# Reshaping a nanobody against PTS sugar transporter subunit IIB

The target is PTS sugar transporter subunit IIB from Lactobacillaceae: MIKVLFVCSQGMSSAIAEKALVDEAKKESVELDANAVSTQLVEKALDTNQYQVLLVAPQIKHRYPIMKQYADAHNIPAVQIEPMAYSPLGGKKLLKEVHDALK

The starting nanobody, numbered sequentially rather than by an antibody scheme: QVKLEESGGGLVQAGGSLRLSCAASGSTSSIDLVGWFRQAPGKEREFVADIIIGTGETYYADSVKGRFTIYRDNYKNTVYLQMNSLKPEDTAVYYCNATVLFPFGTYWGQGTQVTVSS

Modelled complex:
């Protein structure tokens, strides 16, 4: 089971990317669970639950350095999501980014 | 489509203050986050501050923390950058940037010059 955490400006902003990722994972028979939190809650979420990768939404890319610090503190990779992957059609690209980060 | 217009730049002595404005027009209801960036001559553009429109959460570069404040007018599509205790190293062209969601897009203003003299 791959557990991923999206961080975004607001929880609803990630829902489309979450669905695209989960749908692609199901299509490829990959066991994956996705959650999303806002930037205010990411540190608490990482402290209270185990995740294997932190996915950073493109609209907050300038906050990536601090998001990476949080991920590093929990020994997980942080991925800056490319804008093309953050869409209803981006599931395959996003799943590839998750797999690449876990290698 | 979003259009951004910066204003409020100018010449100020070290220790002084300026307030920059970024007025947004067009499809403004889709704006998720607004930020300020700056570029000094011969340097790369650098992040200064941003604000998440929906929550009001702000974030600052270390070099401006405690001196600069980003905020939004609830009745206008305008984001402000209050710059206090200005230093000569704050001299740059300041750019406003807006991000929108679904589809993801970014928009830049034309920039406004800030010059801090000693």
């Amino acid at each position: 089971m791959i557990k991923v955490l999206f961080v975004c400006s607001q929880g609803m902003s990630s829902a489309i990317a979450e669905k695209a990722l989960v749908d692609e994972a199901k299509k490829e028979s990959v066991e994956l669970d996705a959650n999303a939190v806002s930037t205010q809650l990411v540190e608490k979420a990482l402290d209270t639950n185990q995740y294997q990768v932190l996915l950073v939404a493109p609209q907050i890319k300038h906050r990536y350095p601090i998001m990476k610090q949080y991920a590093d503190a929990h020994n997980i990779p942080a991925v800056q999501i490319e804008p093309m992957a953050y869409s209803p059609l981006g599931g395959k690209k996003l799943l590839k980014e998750v797999h690449d980060a876990l290698k | 489509q979003v259009k951004l217009e910066e204003s409020g730049g100018g010449l100020v002595q070290a220790g002084g203050s300026l307030r920059l404005s970024c007025a947004a027009s067009g499809s403004t209801s889709s704006i998720d986050l607004v930020g300020w960036f700056r570029q000094a001559p011969g340097k790369e553009r650098e992040f200064v501050a941003d604000i998440i429109i929906g929550t009001g959460e702000t974030y600052y570069a270390d070099s401006v923390k405690g001196r600069f404040t980003i905020y939004r007018d609830n009745y206008k599509n305008t984001v402000y950058l209050q710059m206090n205790s200005l230093k000569p190293e704050d001299t740059a062209v300041y750019y406003c940037n807006a991000t929108v969601l679904f589809p993801f897009g970014t928009y830049w203003g034309q920039g406004t010059q800030v010059t801090v003299s000693s």

Every structure and outcome here is a computer prediction, and none has been measured at the bench.

## CDR3 and the loops beside it

Step 1 gives the binder valine in place of both Leu33 and Phe104. Leu33, in CDR1, grazes target Gln59 and Ile60, while Phe104, in CDR3, rests against target Pro58, Gln59 and Pro83. The variant is predicted to bind worse, so the starting nanobody remains the working design. No reliable pose emerges, though two smaller side chains may leave this interface too little packing.

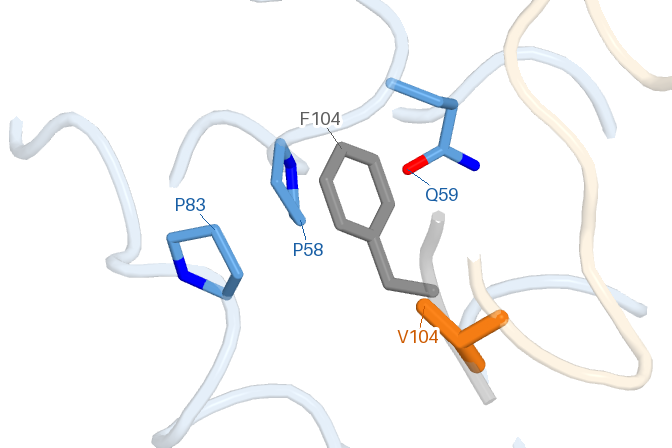
Valine (orange) in place of binder Phe104 (gray), overlaid on the earlier pose beside target Pro58, Gln59 and Pro83 (blue). Here and below, any dashes link polar atoms that lie close in one sampled model; some don't hold up in repeat predictions, and the text doesn't count them.

Step 2 combines valine in place of Phe104 with isoleucine in place of Gly54 and asparagine in place of Thr99. Gly54 brushes target Gln10, and Thr99 lies against target Gln59. The combination is computed to be unfavorable and is dropped. Its placement is uncertain, so contacts cannot explain why.

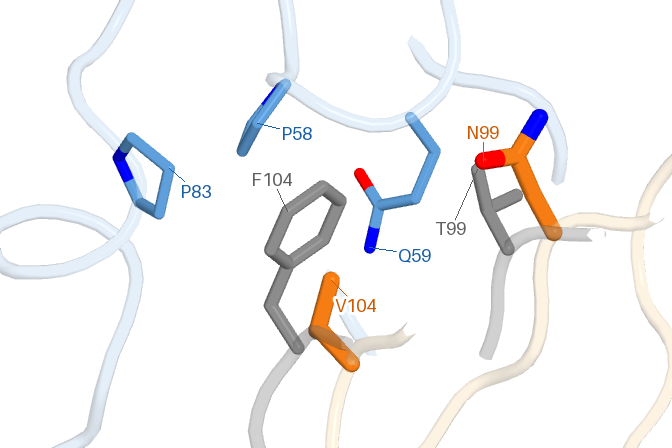
Valine in place of binder Phe104 and asparagine in place of Thr99, with target Pro58, Gln59 and Pro83.

## Around the target's Arg63 and Ile16

Step 3 works within CDR2, putting glutamate in place of Gly54, aspartate in place of Glu57 and glycine in place of Tyr59. Glu57 forms a salt bridge with target Arg63, hydrogen-bonds to target Thr39 and touches its neighbor Gln40. Tyr59 leans on target Arg63 and Ile66. These swaps are predicted to be deleterious and are discarded. There is no dependable pose, but a shorter acid and a missing ring could both loosen the hold on Arg63.

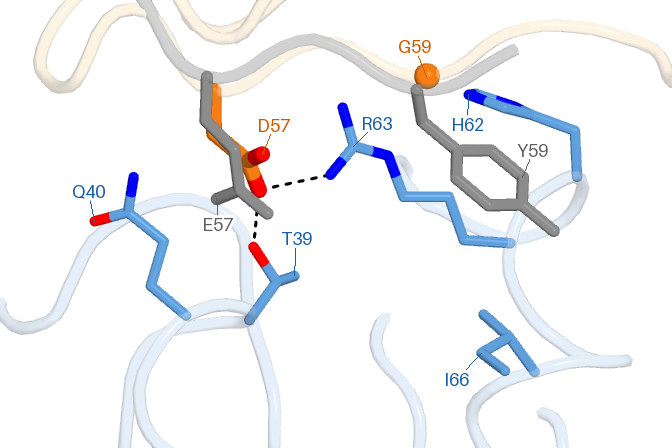
Aspartate in place of binder Glu57 and glycine in place of Tyr59, near target Thr39, Gln40, Arg63 and Ile66.

Step 4 tries histidine in place of Tyr59 and tyrosine in place of Phe102, a CDR3 residue touching target Ser13, Ile16 and Tyr86. The pair is computed to be unfavorable and is not kept. Both swaps preserve a ring while altering its polarity, but without a settled pose the cause stays open.

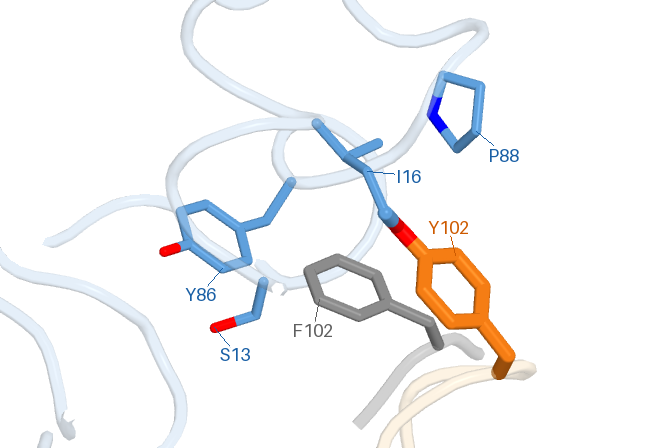
Tyrosine in place of binder Phe102, near target Ser13, Ile16, Tyr86 and Pro88.

Step 5 puts serine in place of Tyr59 and histidine in place of Phe102, the same two contact rings, with phenylalanine in place of the lightly engaged Leu33. This design is predicted to bind worse and is set aside. It has no trustworthy pose, though lost hydrophobic surface at 59 and 102 may contribute.

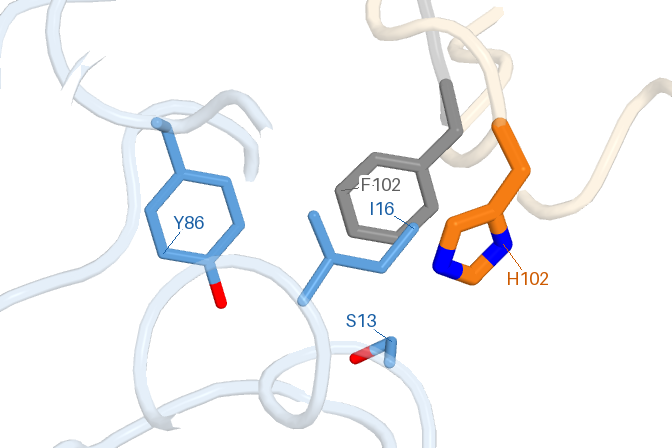
Histidine in place of binder Phe102, beside target Ser13, Ile16 and Tyr86.

Step 6 introduces tryptophan in place of Glu57, the partner of target Arg63, and leucine in place of Thr99, which meets target Gln59. The change is predicted to be deleterious, and the working design stands. The geometry is unresolved, but tryptophan cannot supply a salt bridge, which is a plausible cost.

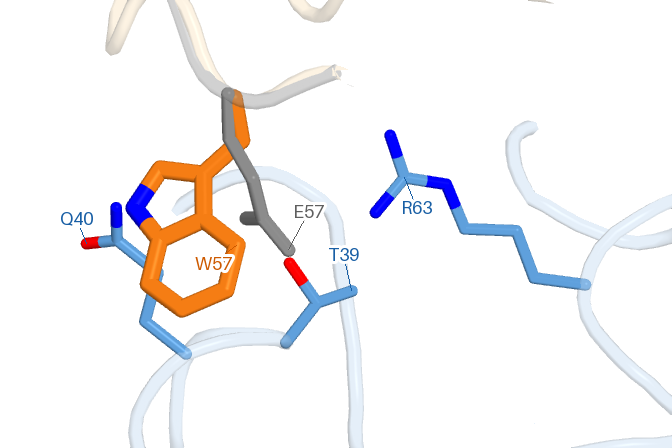
Tryptophan in place of binder Glu57, overlaid on the earlier pose with target Thr39, Gln40 and Arg63.

Step 7 uses leucine in place of Ile52, tryptophan in place of Tyr59 and tyrosine in place of Leu101. Ile52 sits against target Ser9 and Arg63, and Leu101 against target Ser13 and Gln59. Computed to be unfavorable, the set is left behind. The new shapes may fit poorly, although no firm pose shows this.

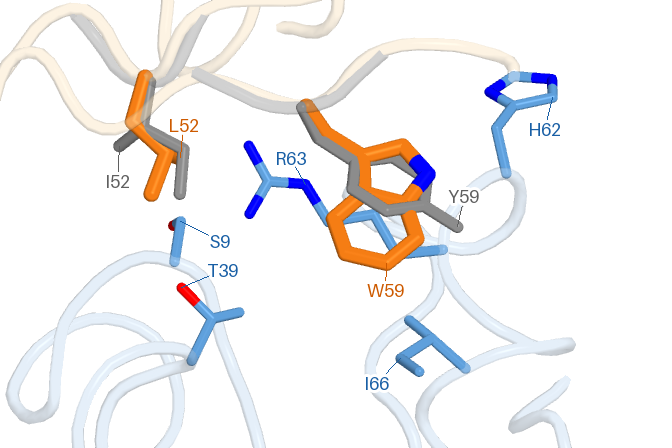
Tryptophan in place of binder Tyr59 and leucine in place of Ile52, overlaid on the earlier pose near target Ser9, Arg63 and Ile66.

## The target's Gln59 region and neighboring loops

Step 8 pairs valine in place of Leu33 with glutamate in place of Thr106. Leu33 only skims the target, and Thr106, in CDR3, makes no lasting contact. The variant is predicted to bind far better and becomes the working design.

Glu106 forms a salt bridge with target Lys61 and a hydrogen bond with target His62, while Val33 still just grazes the surface. Target Gln59 gains packing from binder Asp32 and a hydrogen bond to its backbone from binder Thr99, as binder Leu101 loosens its contacts. Placing an acid beside the lysine probably drives the gain, although neither swap is tested alone.

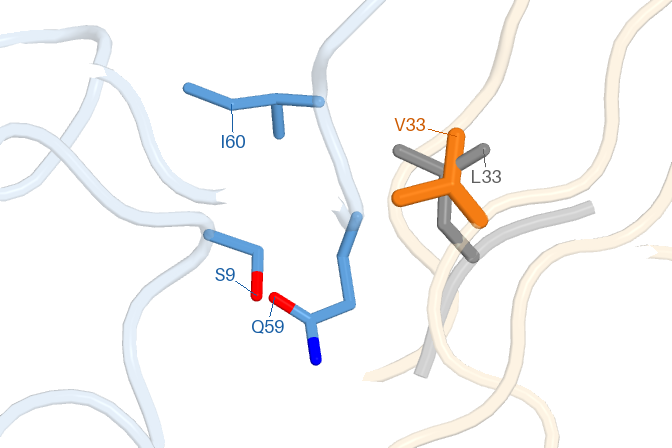
Valine in place of binder Leu33, near target Ser9, Gln59 and Ile60.

Step 9 puts glutamate in place of Thr55, isoleucine in place of Leu101 and alanine in place of Phe102. Thr55 skims target Ser9 and Gln10, Leu101 skims target Ser13 and Gln59, and Phe102 now rests on target Ser87 and Pro88. The trio is predicted to be deleterious and is dropped. Glu55 meets target Gln10 and Ile101 stays marginal, but Ala102 holds no steady contact, suggesting that this position needs a larger side chain to reach.

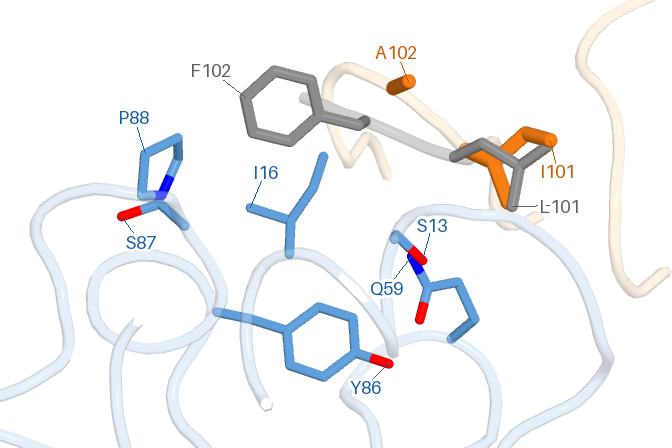
Alanine in place of binder Phe102 and isoleucine in place of Leu101, near target Ser13, Gln59, Ser87 and Pro88.

Step 10 changes both CDR3 phenylalanines, with tyrosine in place of Phe102, beside target Pro88, and valine in place of Phe104, beside target Pro58, Gln59 and Pro83. The pair is predicted to be neutral and is not adopted. Tyr102 keeps the old partners, Val104 touches target Pro58, Pro83 and Tyr86, and the backbone of binder Leu101 hydrogen-bonds to target Gln59. Both swaps appeared in unfavorable sets earlier, so their effect may depend on the surrounding sequence.

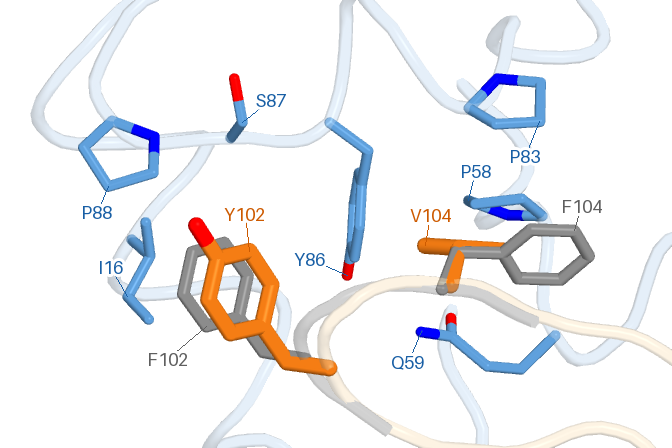
Valine in place of binder Phe104 and tyrosine in place of Phe102, with target Pro58, Pro83, Tyr86, Ser87 and Pro88.

## Along the target's Lys61 to Arg63, and across to Gln10

Step 11 brings threonine in place of both Val34 and Ile52, and methionine in place of Leu101. Val34 has no steady partner and Leu101 only faint ones, whereas Ile52 nestles against target Ser9, Thr39 and Arg63. The result is computed to be unfavorable and is discarded. Thr52 keeps Ser9 and hydrogen-bonds to Arg63, Met101 stays peripheral, and further hydrogen bonds appear elsewhere. These may fail to repay the loss of isoleucine's hydrophobic packing.

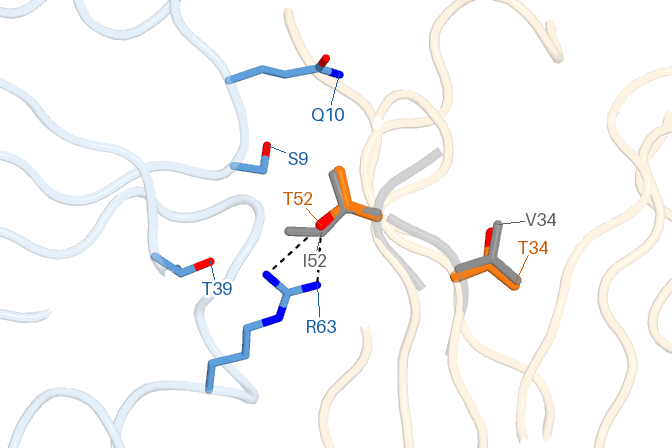
Threonine in place of binder Ile52 and Val34, with target Ser9, Gln10, Thr39 and Arg63.

Step 12 tries phenylalanine in place of Glu57, aspartate in place of Asn97 and asparagine in place of Glu106. The glutamates pair with target Arg63 and Lys61, and Asn97 brushes target His62. This variant is predicted to bind far worse and goes no further. No reliable pose remains, and removing two salt bridges at once is the likeliest reason.

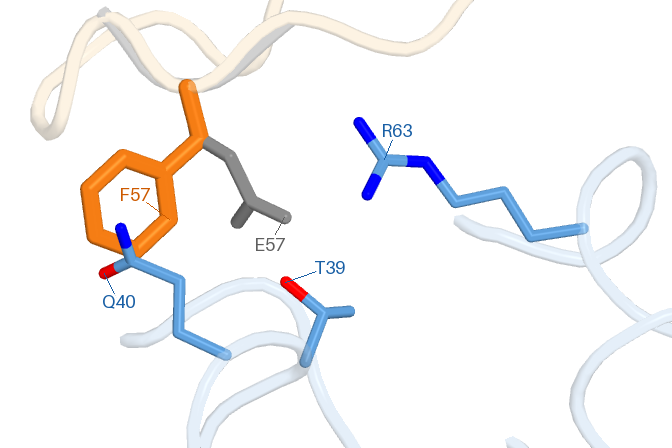
Phenylalanine in place of binder Glu57, overlaid on the earlier pose beside target Thr39, Gln40 and Arg63.

Step 13 puts valine in place of Tyr59 and arginine in place of both Asn97 and Phe104. The old residues lie by target Arg63, His62 and Pro58, respectively. Predicted to be strongly deleterious, the swaps are abandoned. The pose is uncertain, but added positive charge could be repelled by target Lys61 and Arg63, and two packing rings are gone.

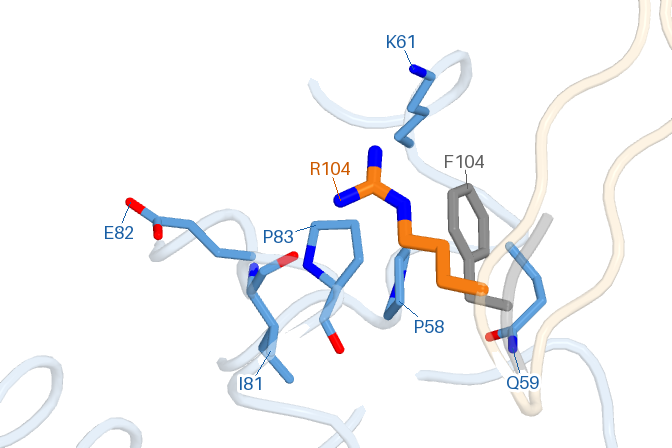
Arginine in place of binder Phe104, overlaid on the earlier pose near target Pro58, Gln59, Lys61 and Pro83.

Step 14 tests isoleucine in place of Gly54, now without steady contact, and tryptophan in place of Thr58, which grazes target Arg63. The swaps are predicted to be neutral, leaving the working design unchanged. Ile54 reaches target Gln10, while Trp58 engages no more than threonine did. Extra bulk at these edges seems to add little.

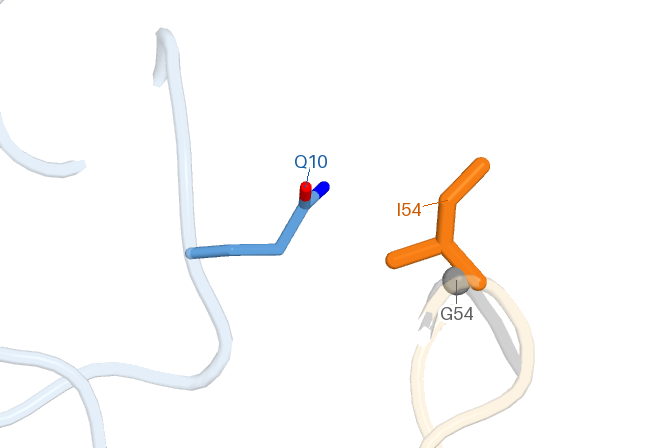
Isoleucine in place of binder Gly54, beside target Gln10.

Step 15 repeats tryptophan in place of Thr58 and alters two salt-bridging residues, with serine in place of Glu57 and tyrosine in place of Glu106. The set is computed to be highly unfavorable and is not kept. Ser57 still hydrogen-bonds to target Arg63, and Tyr106 to target Lys61, while contacts around target Gln59 rearrange. Since Trp58 was tolerated in step 14, the likely lesson is that uncharged hydrogen bonds cannot stand in for these charge pairs.

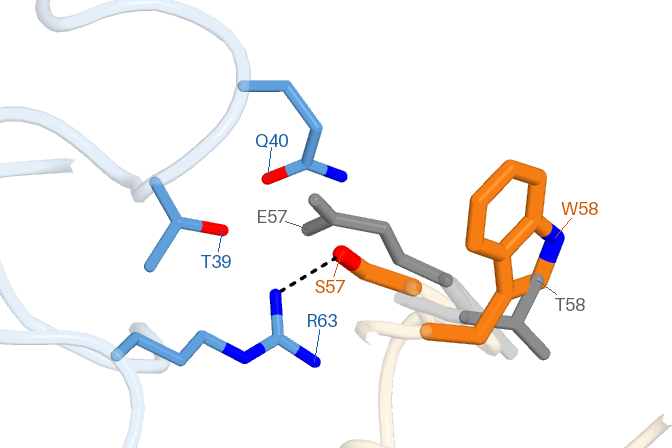
Serine in place of binder Glu57 and tryptophan in place of Thr58, with target Thr39, Gln40 and Arg63.

## Where CDR1 and CDR3 meet the target's Gln59

Step 16 puts serine in place of Asp32, glycine in place of Leu101 and tyrosine in place of Phe102. Asp32 hydrogen-bonds to target Ser9 and touches target Gln59, Leu101 makes only glancing contact, and Phe102 lies on target Ser87 and Pro88. The combination is predicted to be beneficial and becomes the working design.

Ser32 stays against Gln59, and the backbone of Gly101 hydrogen-bonds to that same target residue. Tyr102 adds target Ile16 to its partners, and binder Glu57 engages target Thr39, Gln40 and Arg63 more fully. Glycine's flexibility may help CDR3 settle, but the credit belongs to the set.

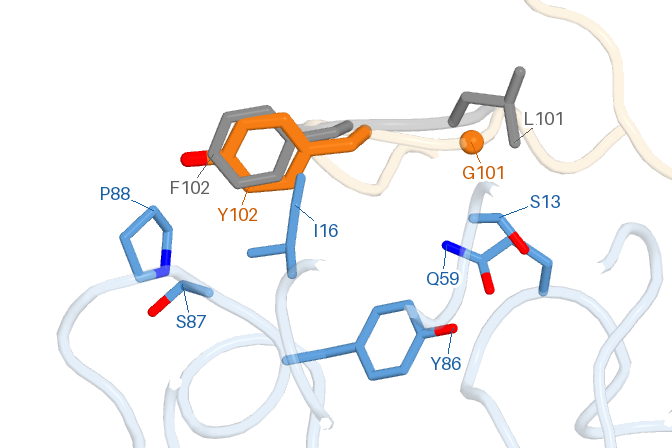
Tyrosine in place of binder Phe102 and glycine in place of Leu101, near target Ile16, Gln59, Ser87 and Pro88.

Step 17 tries tyrosine in place of Val33, which skims target Ser9, Gln59 and Ile60, and alanine in place of Thr99, which hydrogen-bonds to the backbone of target Gln59. The variant is predicted to bind worse and is dropped. Tyr33 reaches target Ile60 and His62, but binder Phe47 loses its hold on His62. Ala99 still touches Gln59 without the hydrogen bond. These losses may outweigh the new ring's packing.

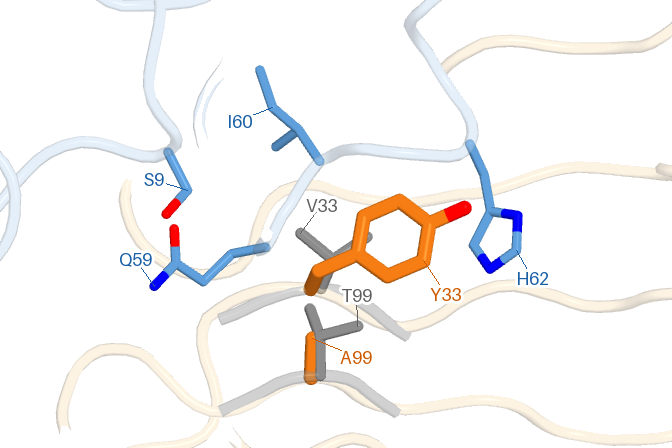
Tyrosine in place of binder Val33 and alanine in place of Thr99, with target Ser9, Gln59, Ile60 and His62.

## The whole interface

The best design comes from step 16 and carries Ser32, Val33, Gly101, Tyr102 and Glu106. It is predicted to bind far better than the start, with moderate confidence in the modelled interface.

Its sequence is: QVKLEESGGGLVQAGGSLRLSCAASGSTSSISVVGWFRQAPGKEREFVADIIIGTGETYYADSVKGRFTIYRDNYKNTVYLQMNSLKPEDTAVYYCNATVGYPFGEYWGQGTQVTVSS

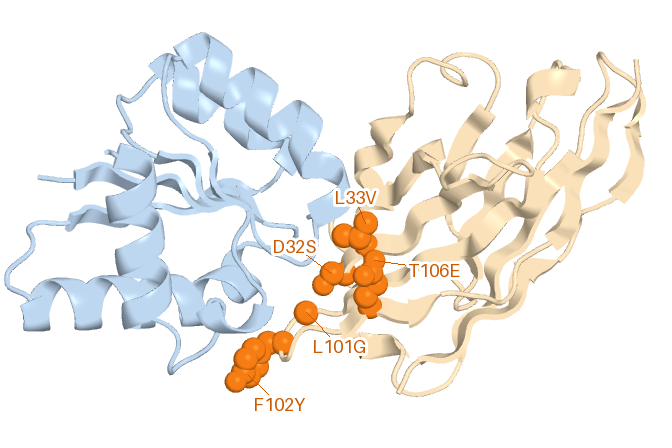
The final complex, with the target pale blue, the binder pale orange and side chains that differ from the start as orange spheres.

The predictions favor a binder that meets this target's basic residues with acids: Asp50 and Glu57 at target Arg63, and Glu106 at target Lys61 and His62. Packing surrounds those pairs, with binder Ile52 and Tyr59 against Arg63 and the framework's Phe37 and Phe47 against His62.

Near target Gln59, the favored design uses small residues, with hydrogen bonds from Thr99 and the Gly101 backbone. It has an aromatic ring at 102 for target Ile16, Ser87 and Pro88, and a hydrophobic side chain at 104 for target Pro58 and Pro83.

Because the swaps come in groups, advice on any single position is an inference. With that caution, the predictions argue against removing the charges at binder positions 57 and 106, replacing Tyr59 or Thr99, making 52 polar, trimming 102 to alanine, or bringing arginines to 97 and 104.